The binder covers a mostly acidic surface on an Activator of Hsp90 ATPase homolog 1-like protein from Bacillales, where glutamate-rich loops lie beside tryptophans, a methionine and a histidine. The binder is a nanobody, and numbering runs sequentially along each chain. All structures and binding effects here are computed, not measured.

Target: MIYQLYFSVSGEYEKIDYWVPLMNYFLSQSDTIEIHCWNEEAVVVEETKSMLKGSFETITENNLTIFKGNKALNVVTHLLSNNVNIEGEIKWFSIFLSKNSTTIFHSEHWGMEFFAPNVNEKDIAFIKSVMPIETNFNQYK

Starting design: QVQLVESGGGLVQAEGSLRLSCLVSGDISWVKSMGWYRQAPGKQREFVARISNGGSTIYADSVRGRFTISKDNSKKTLYLQMGSLQPEDTAVYYCRLKSYEVYWGQGTQVTVSS

Co-folded model of the target and the binder:
């Protein structure tokens, strides 16, 4: 059975130790990465741009800077190992993962809201195993 | 429409103290965190302190032990208590709020004379 799953941590700003395992799981299934940063987060925008070294297409729209490109080892390594800013928060407002132009996974609101449009019961079990007990899940067929 | 207005900056002698305030106006349904940044002339804006929605705090190493961030939710106000001020603390101080978007104030000047 395939489901759409929306989930979020309840309104508290605390631990983010679920983010790396979660992203690693879905990054392994993707071929394309899209990173969204608010323009008002200039340090994050410039740091991300510098890390990518021009390898991603850069688009500005709706007050966002959007980096779009193929999954590459250096990008994956950076996302999984250098993902927390000086404030102790996930650096990026949103990260969209896809395969063959089909959505795999969204991390949104600095890693507090998530969307997985095509998950089976094994995927859901994994997600629940890494998410805090307080996580709000909305599951649809 | 969200607006952030800083106040409390000014000229102070080294080793002195100041308290900055940031008044939040507008309708905000969700807050992730609030913080203070500063920018000295010719330098990049740098992190000072932040307070999460749940009240946990993080400070830059350069201010830890000297500055205290706090908030008063009933007054919709963020504070920065600055003590043991040094000339190196001279900067424009900016309030920042993270919600669904990121909002900055216009800044307040702090000048520490030697």
């Amino acid at each position: 059975m395939i489901y759409q799953l929306y989930f979020s941590v309840s309104g508290e700003y605390e631990k983010i130790d679920y983010w790396v395992p979660l992203m690693n799981y879905f990054l392994s299934q993707s071929d394309t990465i899209e990173i969204h940063c608010w323009n008002e987060e200039a340090v994050v925008v410039e740091e991300t741009k510098s890390m990518l070294k021009g390898s991603f297409e850069t688009i500005t729209e709706n007050n966002l800077t959007i980096f779009k490109g193929n999954k590459a080892l250096n990008v994956v390594t950076h996302l999984l190992s250098n993902n927390v800013n000086i404030e102790g928060e996930i650096k990026w407002f949103s990260i969209f993962l896809s395969k063959n132009s089909t959505t795999i996974f969204h991390s949104e609101h600095w890693g507090m809201e998530f969307f997985a449009p095509n998950v089976n019961e094994k995927d859901i079990a994994f997600i629940k195993s890494v998410m805090p007990i307080e996580t709000n899940f909305n599951q649809y067929k | 429409q969200v607006q952030l207005v800083e106040s409390g900056g000014g000229l102070v002698q080294a080793e002195g103290s100041l308290r900055l305030s940031c008044l939040v106006s507008g309708d905000i349904s969700w807050v992730k965190s609030m913080g203070w940044y500063r920018q000295a002339p010719g330098k990049q804006r740098e992190f000072v302190a932040r307070i999460s929605n749940g009240g946990s705090t993080i400070y830059a190493d350069s201010v830890r032990g000297r500055f205290t961030i706090s908030k008063d939710n009933s007054k919709k106000t963020l504070y920065l208590q600055m003590g043991s001020l040094q000339p190196e603390d001279t900067a424009v101080y900016y309030c920042r709020l993270k919600s669904y978007e990121v909002y900055w104030g216009q800044g307040t000047q702090v000048t520490v004379s030697s």

At the start, binder Y37, F47, R50, I58 and R96 gather around target E87. In CDR1, S33 hydrogen-bonds to target E89, while W30 and K32 rest on target M112. In CDR3, K98 forms salt bridges with target E41 and E89, and V102 lies against target W38 and W110. Each trial edits the incumbent, the best design so far.

Trial 1 changes K to R at position 32, R to Y at position 96 and V to S at position 102. Predicted binding is sharply reduced, and no reliable pose emerges. Tyrosine cannot keep the salt bridge to target E87, and serine offers the target's tryptophans little nonpolar surface. Either could matter.

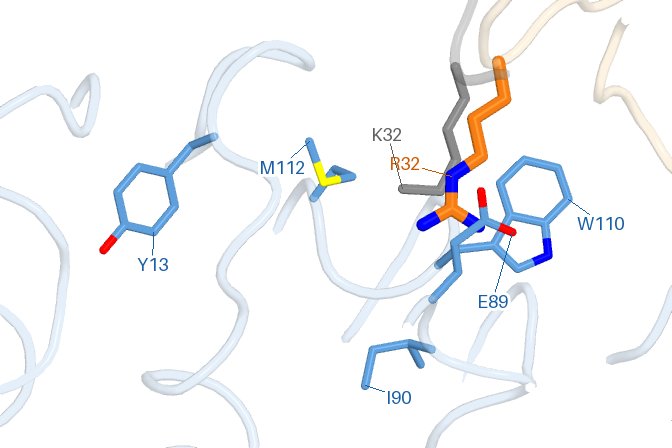
K to R at position 32 near target E89, W110 and M112, with the old side chain gray, the new one orange and target residues blue. Dashes in these pictures mark polar contacts in a single prediction; the text goes by what most predictions agree on, which may be fewer bonds.

Trial 2 changes Y to R at position 100, in CDR3, and is computed to be unfavorable. Arginine still lies against target H109, but the backbone hydrogen bond to target W38 disappears, as does the bond from binder W104 to the backbone of target E40. The loop may sit less well in this background.

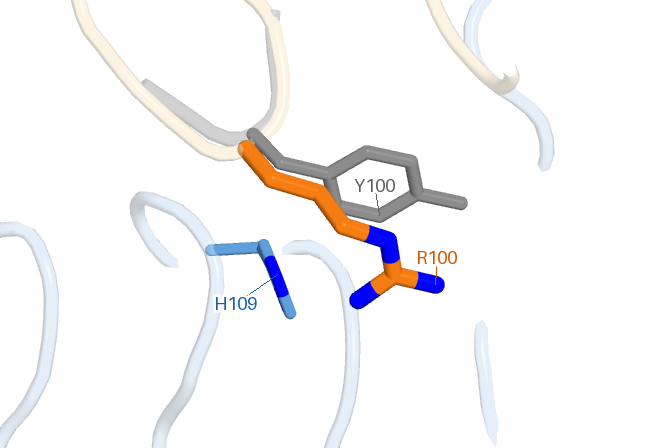
Y to R at position 100, beside target H109.

Trial 3 combines K to M at position 32, S to P at position 33, S to T at position 52 and S to G at position 99. The set is predicted to be very damaging, leaving the placement uncertain. Proline lacks the hydroxyl of binder S33, which bonded to target E89, and may also distort CDR1.

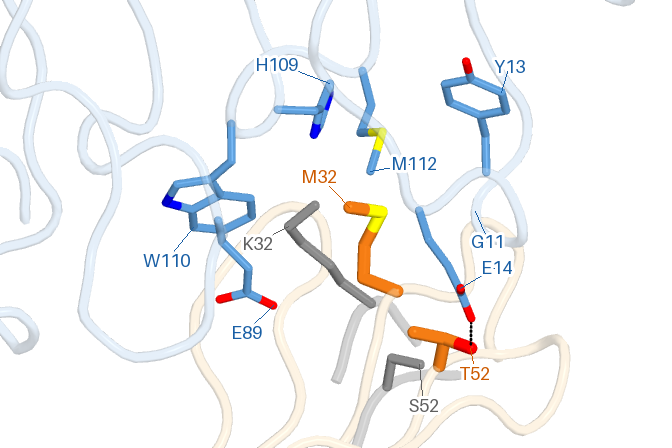
K to M at position 32 and S to T at position 52, with target E14, E89, W110 and M112.

Trial 4 makes I to K at position 58, Y to R at position 100 and V to L at position 102. Predicted binding is improved, and this becomes the incumbent. Binder R100 now forms a salt bridge with target E113 and a backbone hydrogen bond to target H109. Binder L102 covers target W38, E41 and W110 but leaves E40, and binder K58 stays against target E87. Since the arginine alone was unfavorable, the gain seems to need at least one of its companions.

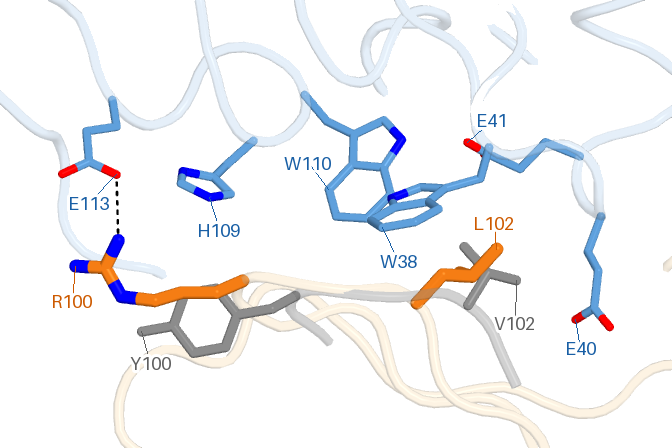
V to L at position 102 and Y to R at position 100, with target W38, H109, W110 and E113.

Trial 5, L to R at position 102, is expected to give a much weaker binder. Arginine gains a salt bridge to target E40 but leaves W110. Binder K32 also loses target W110, and binder K98 loses its bridge to target E41. Even among glutamates, this site appears to favor nonpolar packing over another charge.

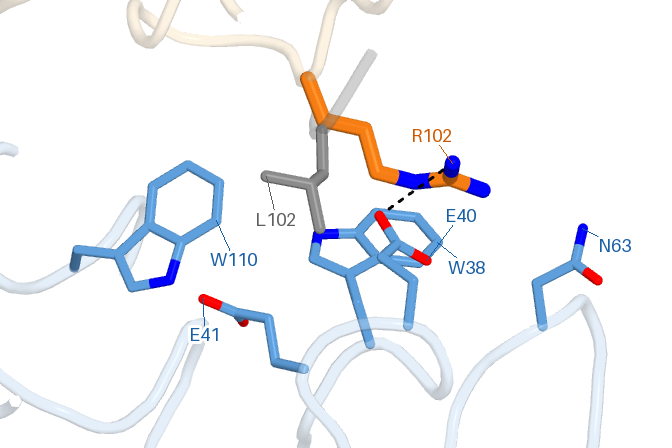
L to R at position 102, with target W38, E40, E41 and W110.

Trial 6 reverts R to Y at position 100, and predicted binding is essentially unchanged. Tyrosine keeps the packing and backbone bond to target H109 while giving up the bridge to E113. That bridge therefore looks dispensable, which points to position 58 or 102 for the gain in trial 4. The incumbent keeps arginine.

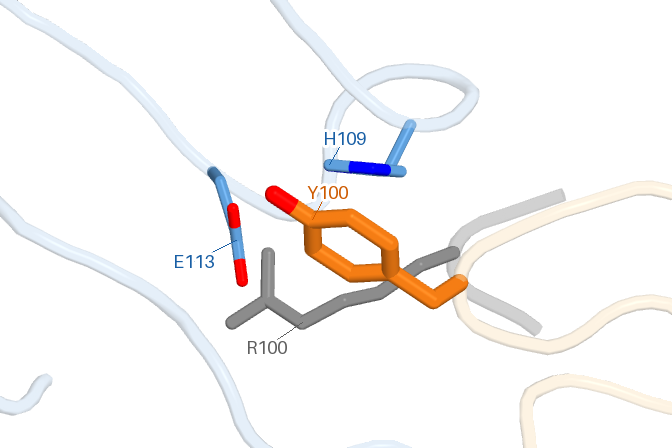
R to Y at position 100, with target H109 and E113.

Trial 7 brings S to T at position 52, G to S at position 54 and L to N at position 102, and is computed to be strongly unfavorable. In CDR2, the incumbent's S52 and G54 hydrogen-bond to target E14, and so do their replacements. Asparagine still meets target W38 and W110, but the links from binder K32 to target W110 and binder K98 to target E41 vanish, as in trial 5. The repeat suggests that losing leucine is the main cost.

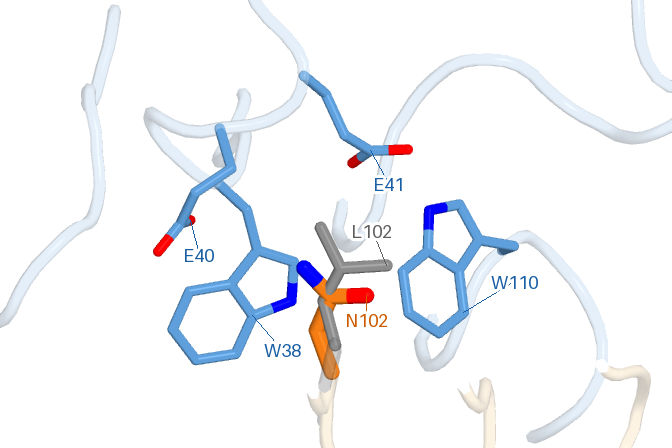
L to N at position 102, with target W38, E41 and W110.

Trial 8 changes N to G at position 53 and is predicted to be advantageous, so it is carried forward. Asparagine rested on target G11, whereas glycine only grazes G11, E12 and E14. Binder S56 gains a hydrogen bond to target E14. Removing the side chain probably lets CDR2 settle around that glutamate.

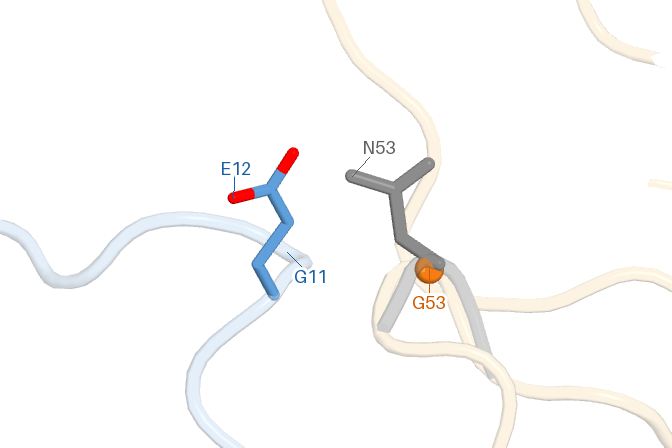
N to G at position 53, beside target G11 and E12.

With S to A at position 52, G to S at position 54 and S to Q at position 99, trial 9 is expected to be a weaker binder. Alanine loses the hydrogen bond to target E14. Binder S54 bonds to that glutamate, but no longer through the backbone, and binder Q99 remains peripheral. A poorer hold on target E14 is a plausible cause.

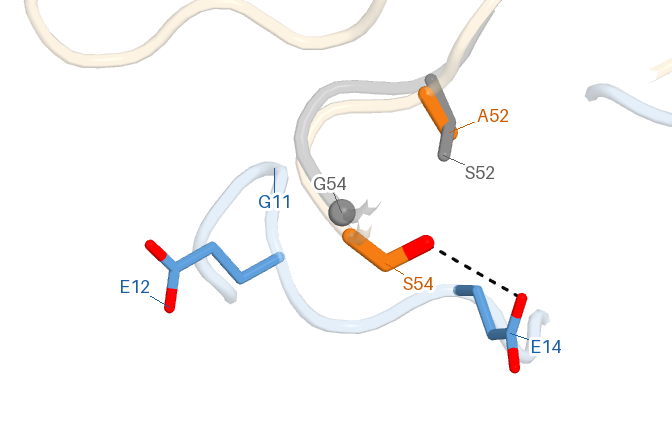
G to S at position 54 and S to A at position 52, with target G11, E12 and E14.

Trial 10 introduces G to K at position 54, S to N at position 56, S to P at position 99 and L to P at position 102. Predicted binding is greatly reduced, with no dependable pose. The CDR2 edits replace residues bonded to target E14, while the prolines constrain CDR3 and remove the leucine from the target's tryptophans. These effects cannot be separated.

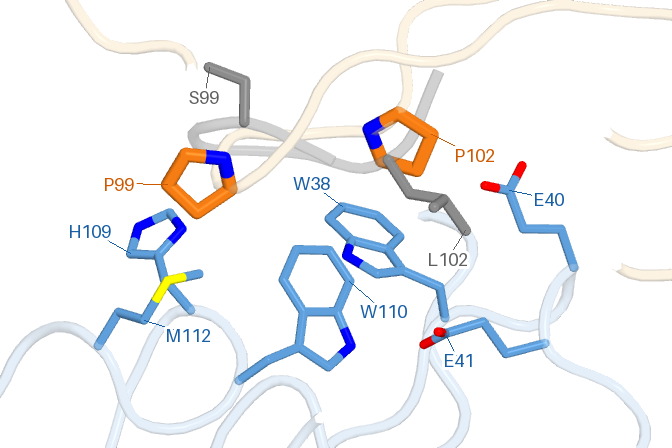
L to P at position 102 and S to P at position 99, with target W38, H109 and W110.

In trial 11, S to A at position 33, S to D at position 52 and R to K at position 96 are predicted to be severely damaging. The binder has no clear placement. Alanine cannot replace the side-chain bond to target E89, aspartate may repel target E14, and lysine may fall short of target E87.

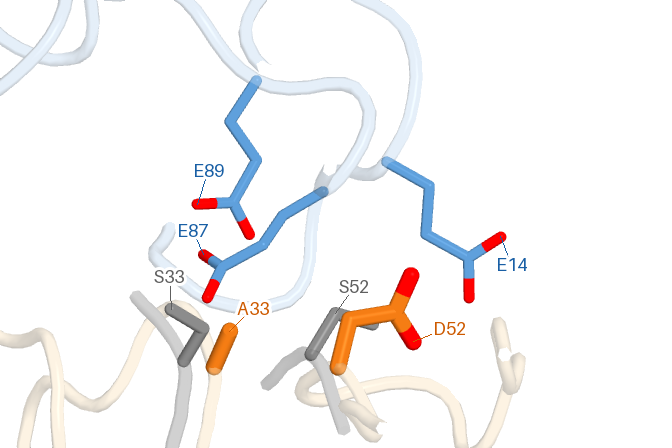
S to D at position 52 and S to A at position 33, with target E14, E87 and E89.

Trial 12, K to L at position 32, is predicted to be tolerated, and the incumbent stays. Leucine packs against target E89, W110 and M112 just as lysine did. The position seems to contribute through its hydrocarbon portion, with little need for charge.

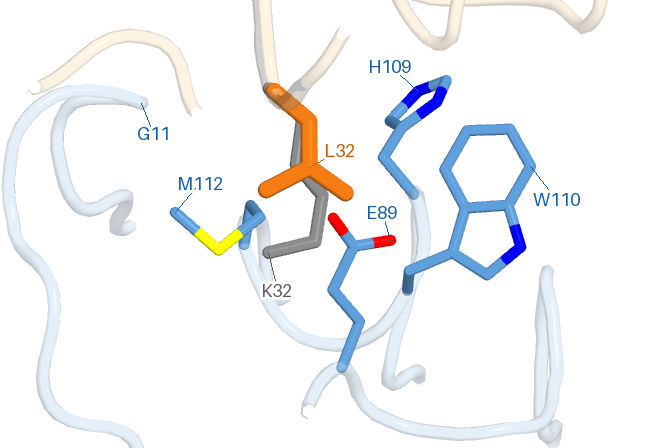
K to L at position 32, with target E89, W110 and M112.

Trial 13 joins K to L at position 32 with S to Q at position 52, K to V at position 58 and E to G at position 101. It is expected to be a stronger binder and becomes the incumbent. Binder Q52 lies against target E14 and hydrogen-bonds to target E89, while the backbones of binder G55 and S56 gain bonds to target E14. Binder L32 and V58 keep their predecessors' contacts. Glycine gives up packing on target W38 but removes a negative charge near an acidic surface. Leucine alone was neutral, so the gain probably involves the other edits.

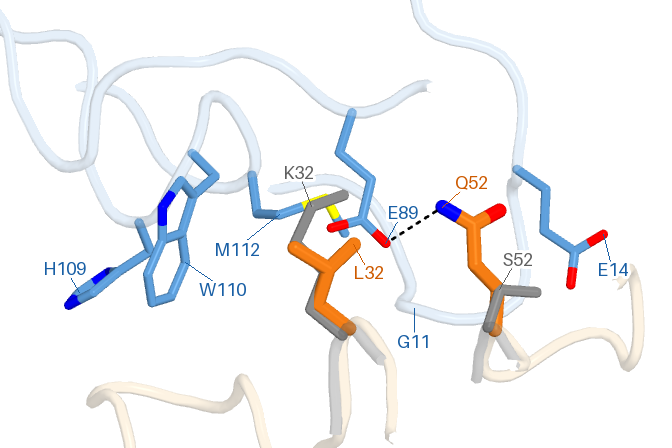
K to L at position 32 and S to Q at position 52, with target E14, E89, W110 and M112.

Trial 14 makes R to K at position 50, R to S at position 96 and R to T at position 100, and is computed to be highly unfavorable. Binder K50 bridges to target E87 and E89 but loses arginine's bond to the E87 backbone. Serine abandons the bridge to target E87, and threonine retains only the backbone bond to target H109. Binder Q52 also loses its bond to target E89. Every trial replacing binder R96 has fared badly, though none isolates it.

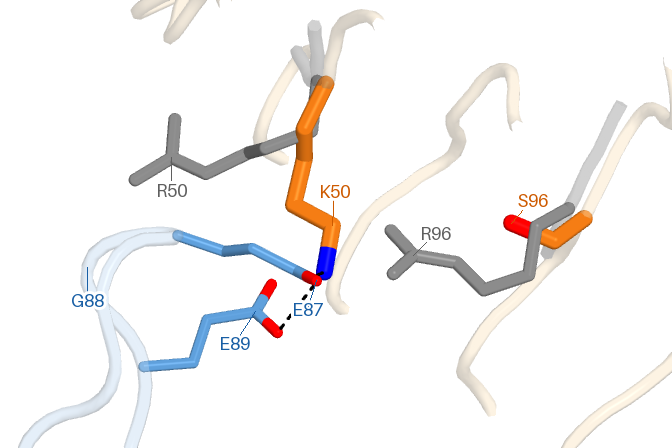
R to K at position 50 and R to S at position 96, with target E87, G88 and E89.

Trial 15 applies Q to S at position 52, R to Y at position 100 and G to P at position 101. Predicted binding is heavily reduced. Tyrosine leaves target H109 and E113 for W38 and F93, and proline also lies against target W38. Serine bonds to target E14 but not E89, and the backbone bonds from binder G55 and S56 disappear. Since S52 and Y100 both served in earlier designs, proline may be redirecting CDR3.

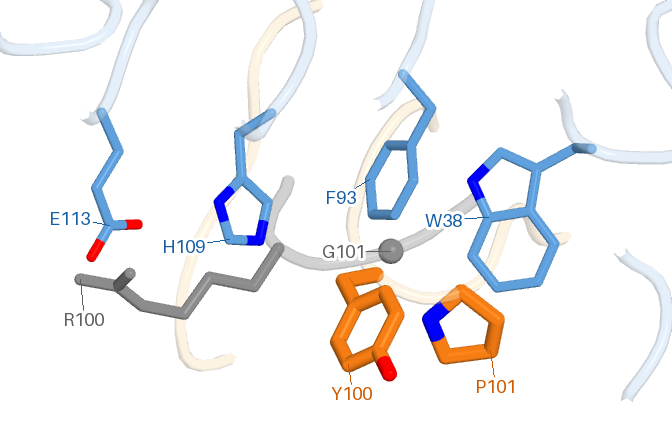
R to Y at position 100 and G to P at position 101, with target W38, F93, H109 and E113.

Trial 16 changes S to N at position 33, Q to F at position 52 and G to S at position 101. A far weaker binder is expected, and its pose is unresolved. Binder S33 and Q52 both bonded to target E89. Phenylalanine cannot supply that bond, and asparagine may be too large for the serine's place.

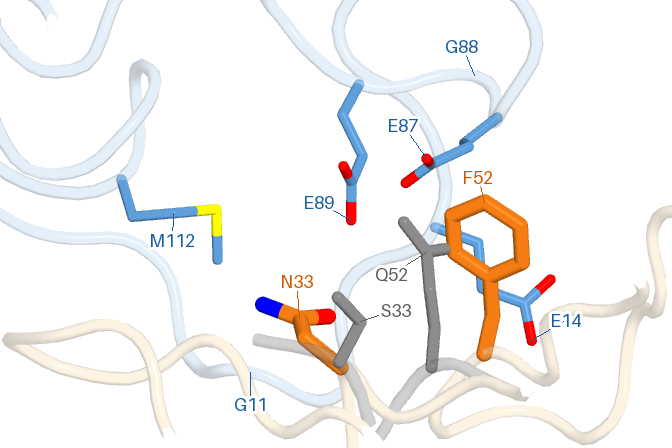
Q to F at position 52 and S to N at position 33, with target E14, E87 and E89.

Trial 17 combines L to D at position 32, S to K at position 56, V to R at position 58 and S to L at position 99. It is predicted to be deeply damaging and yields no trustworthy pose. Aspartate puts negative charge where leucine met target E89, W110 and M112, and lysine removes a hydroxyl suited to target E14. Both are plausible culprits.

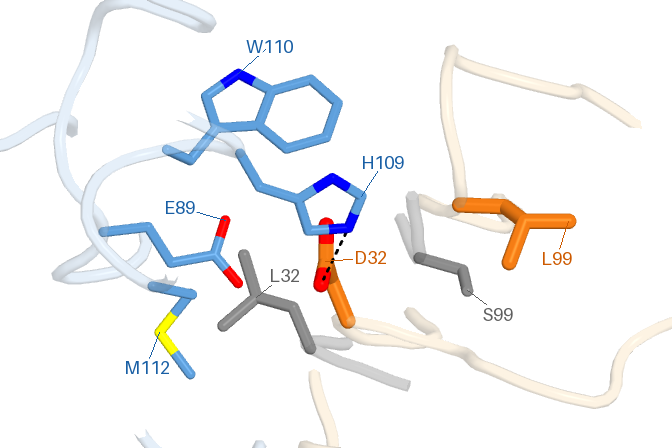
L to D at position 32 and S to L at position 99, with target E89, H109, W110 and M112.

Trial 18 makes V to R at position 58 alone, leaving predicted binding about the same and the incumbent in place. Arginine keeps the packing on target E87 and adds a hydrogen bond to the backbone of target I86, without evident benefit. It is thus unlikely to explain trial 17 by itself.

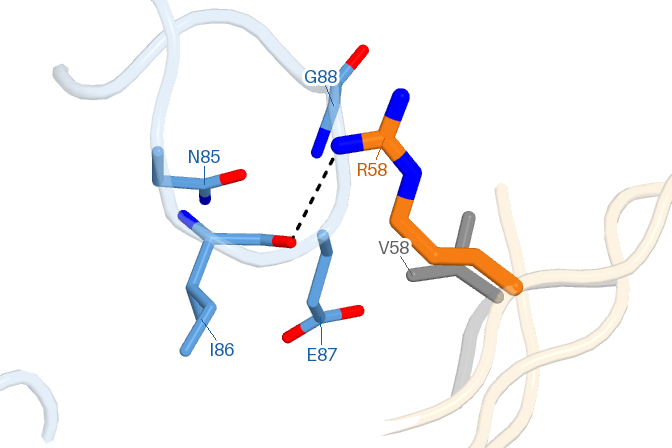
V to R at position 58, with target I86 and E87.

The best design is that of trial 13, which also carries edits from trials 4 and 8. Its interface is confidently modelled, and its predicted binding is greatly improved over the start.

Final design: QVQLVESGGGLVQAEGSLRLSCLVSGDISWVLSMGWYRQAPGKQREFVARIQGGGSTVYADSVRGRFTISKDNSKKTLYLQMGSLQPEDTAVYYCRLKSRGLYWGQGTQVTVSS

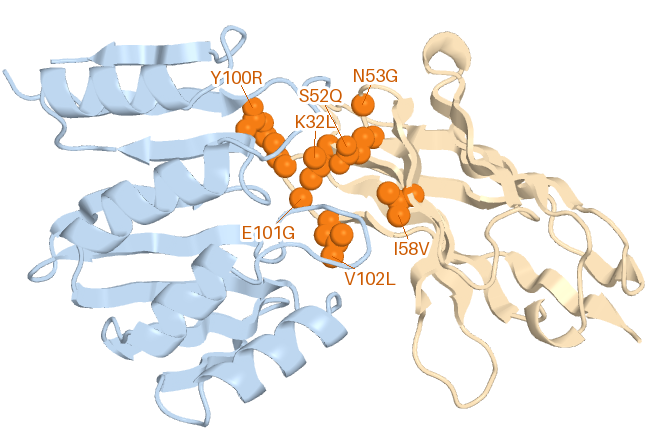
The final complex, with the target pale blue, the binder pale orange and side chains that differ from the start as orange spheres.

On this target, the predictions favor hydrogen-bond donors and positive charges placed against particular glutamates. Binder Y37, R50 and R96 hold target E87, binder S33, R50, Q52 and K98 hold target E89, and binder K98 also reaches target E41. Target E14 suits a compact CDR2, with glycines at positions 53 to 55 and serine at 56 letting the backbone supply bonds. Apart from position 53, the support for these choices comes from contacts and combined edits.

The target's W38, W110 and M112 favor aliphatic packing, from leucine at binder position 102 and leucine or lysine at 32. Position 58 accepts valine or arginine, and position 100 can take arginine or tyrosine against target H109, depending on its neighbors. The predictions argue against arginine at 102 and, less directly, against small polar residues there, aspartate at 32 or 52, proline in the contacting loops, and replacing S33 or R96. An added salt bridge is no sure gain, especially when it costs packing on the target's tryptophans.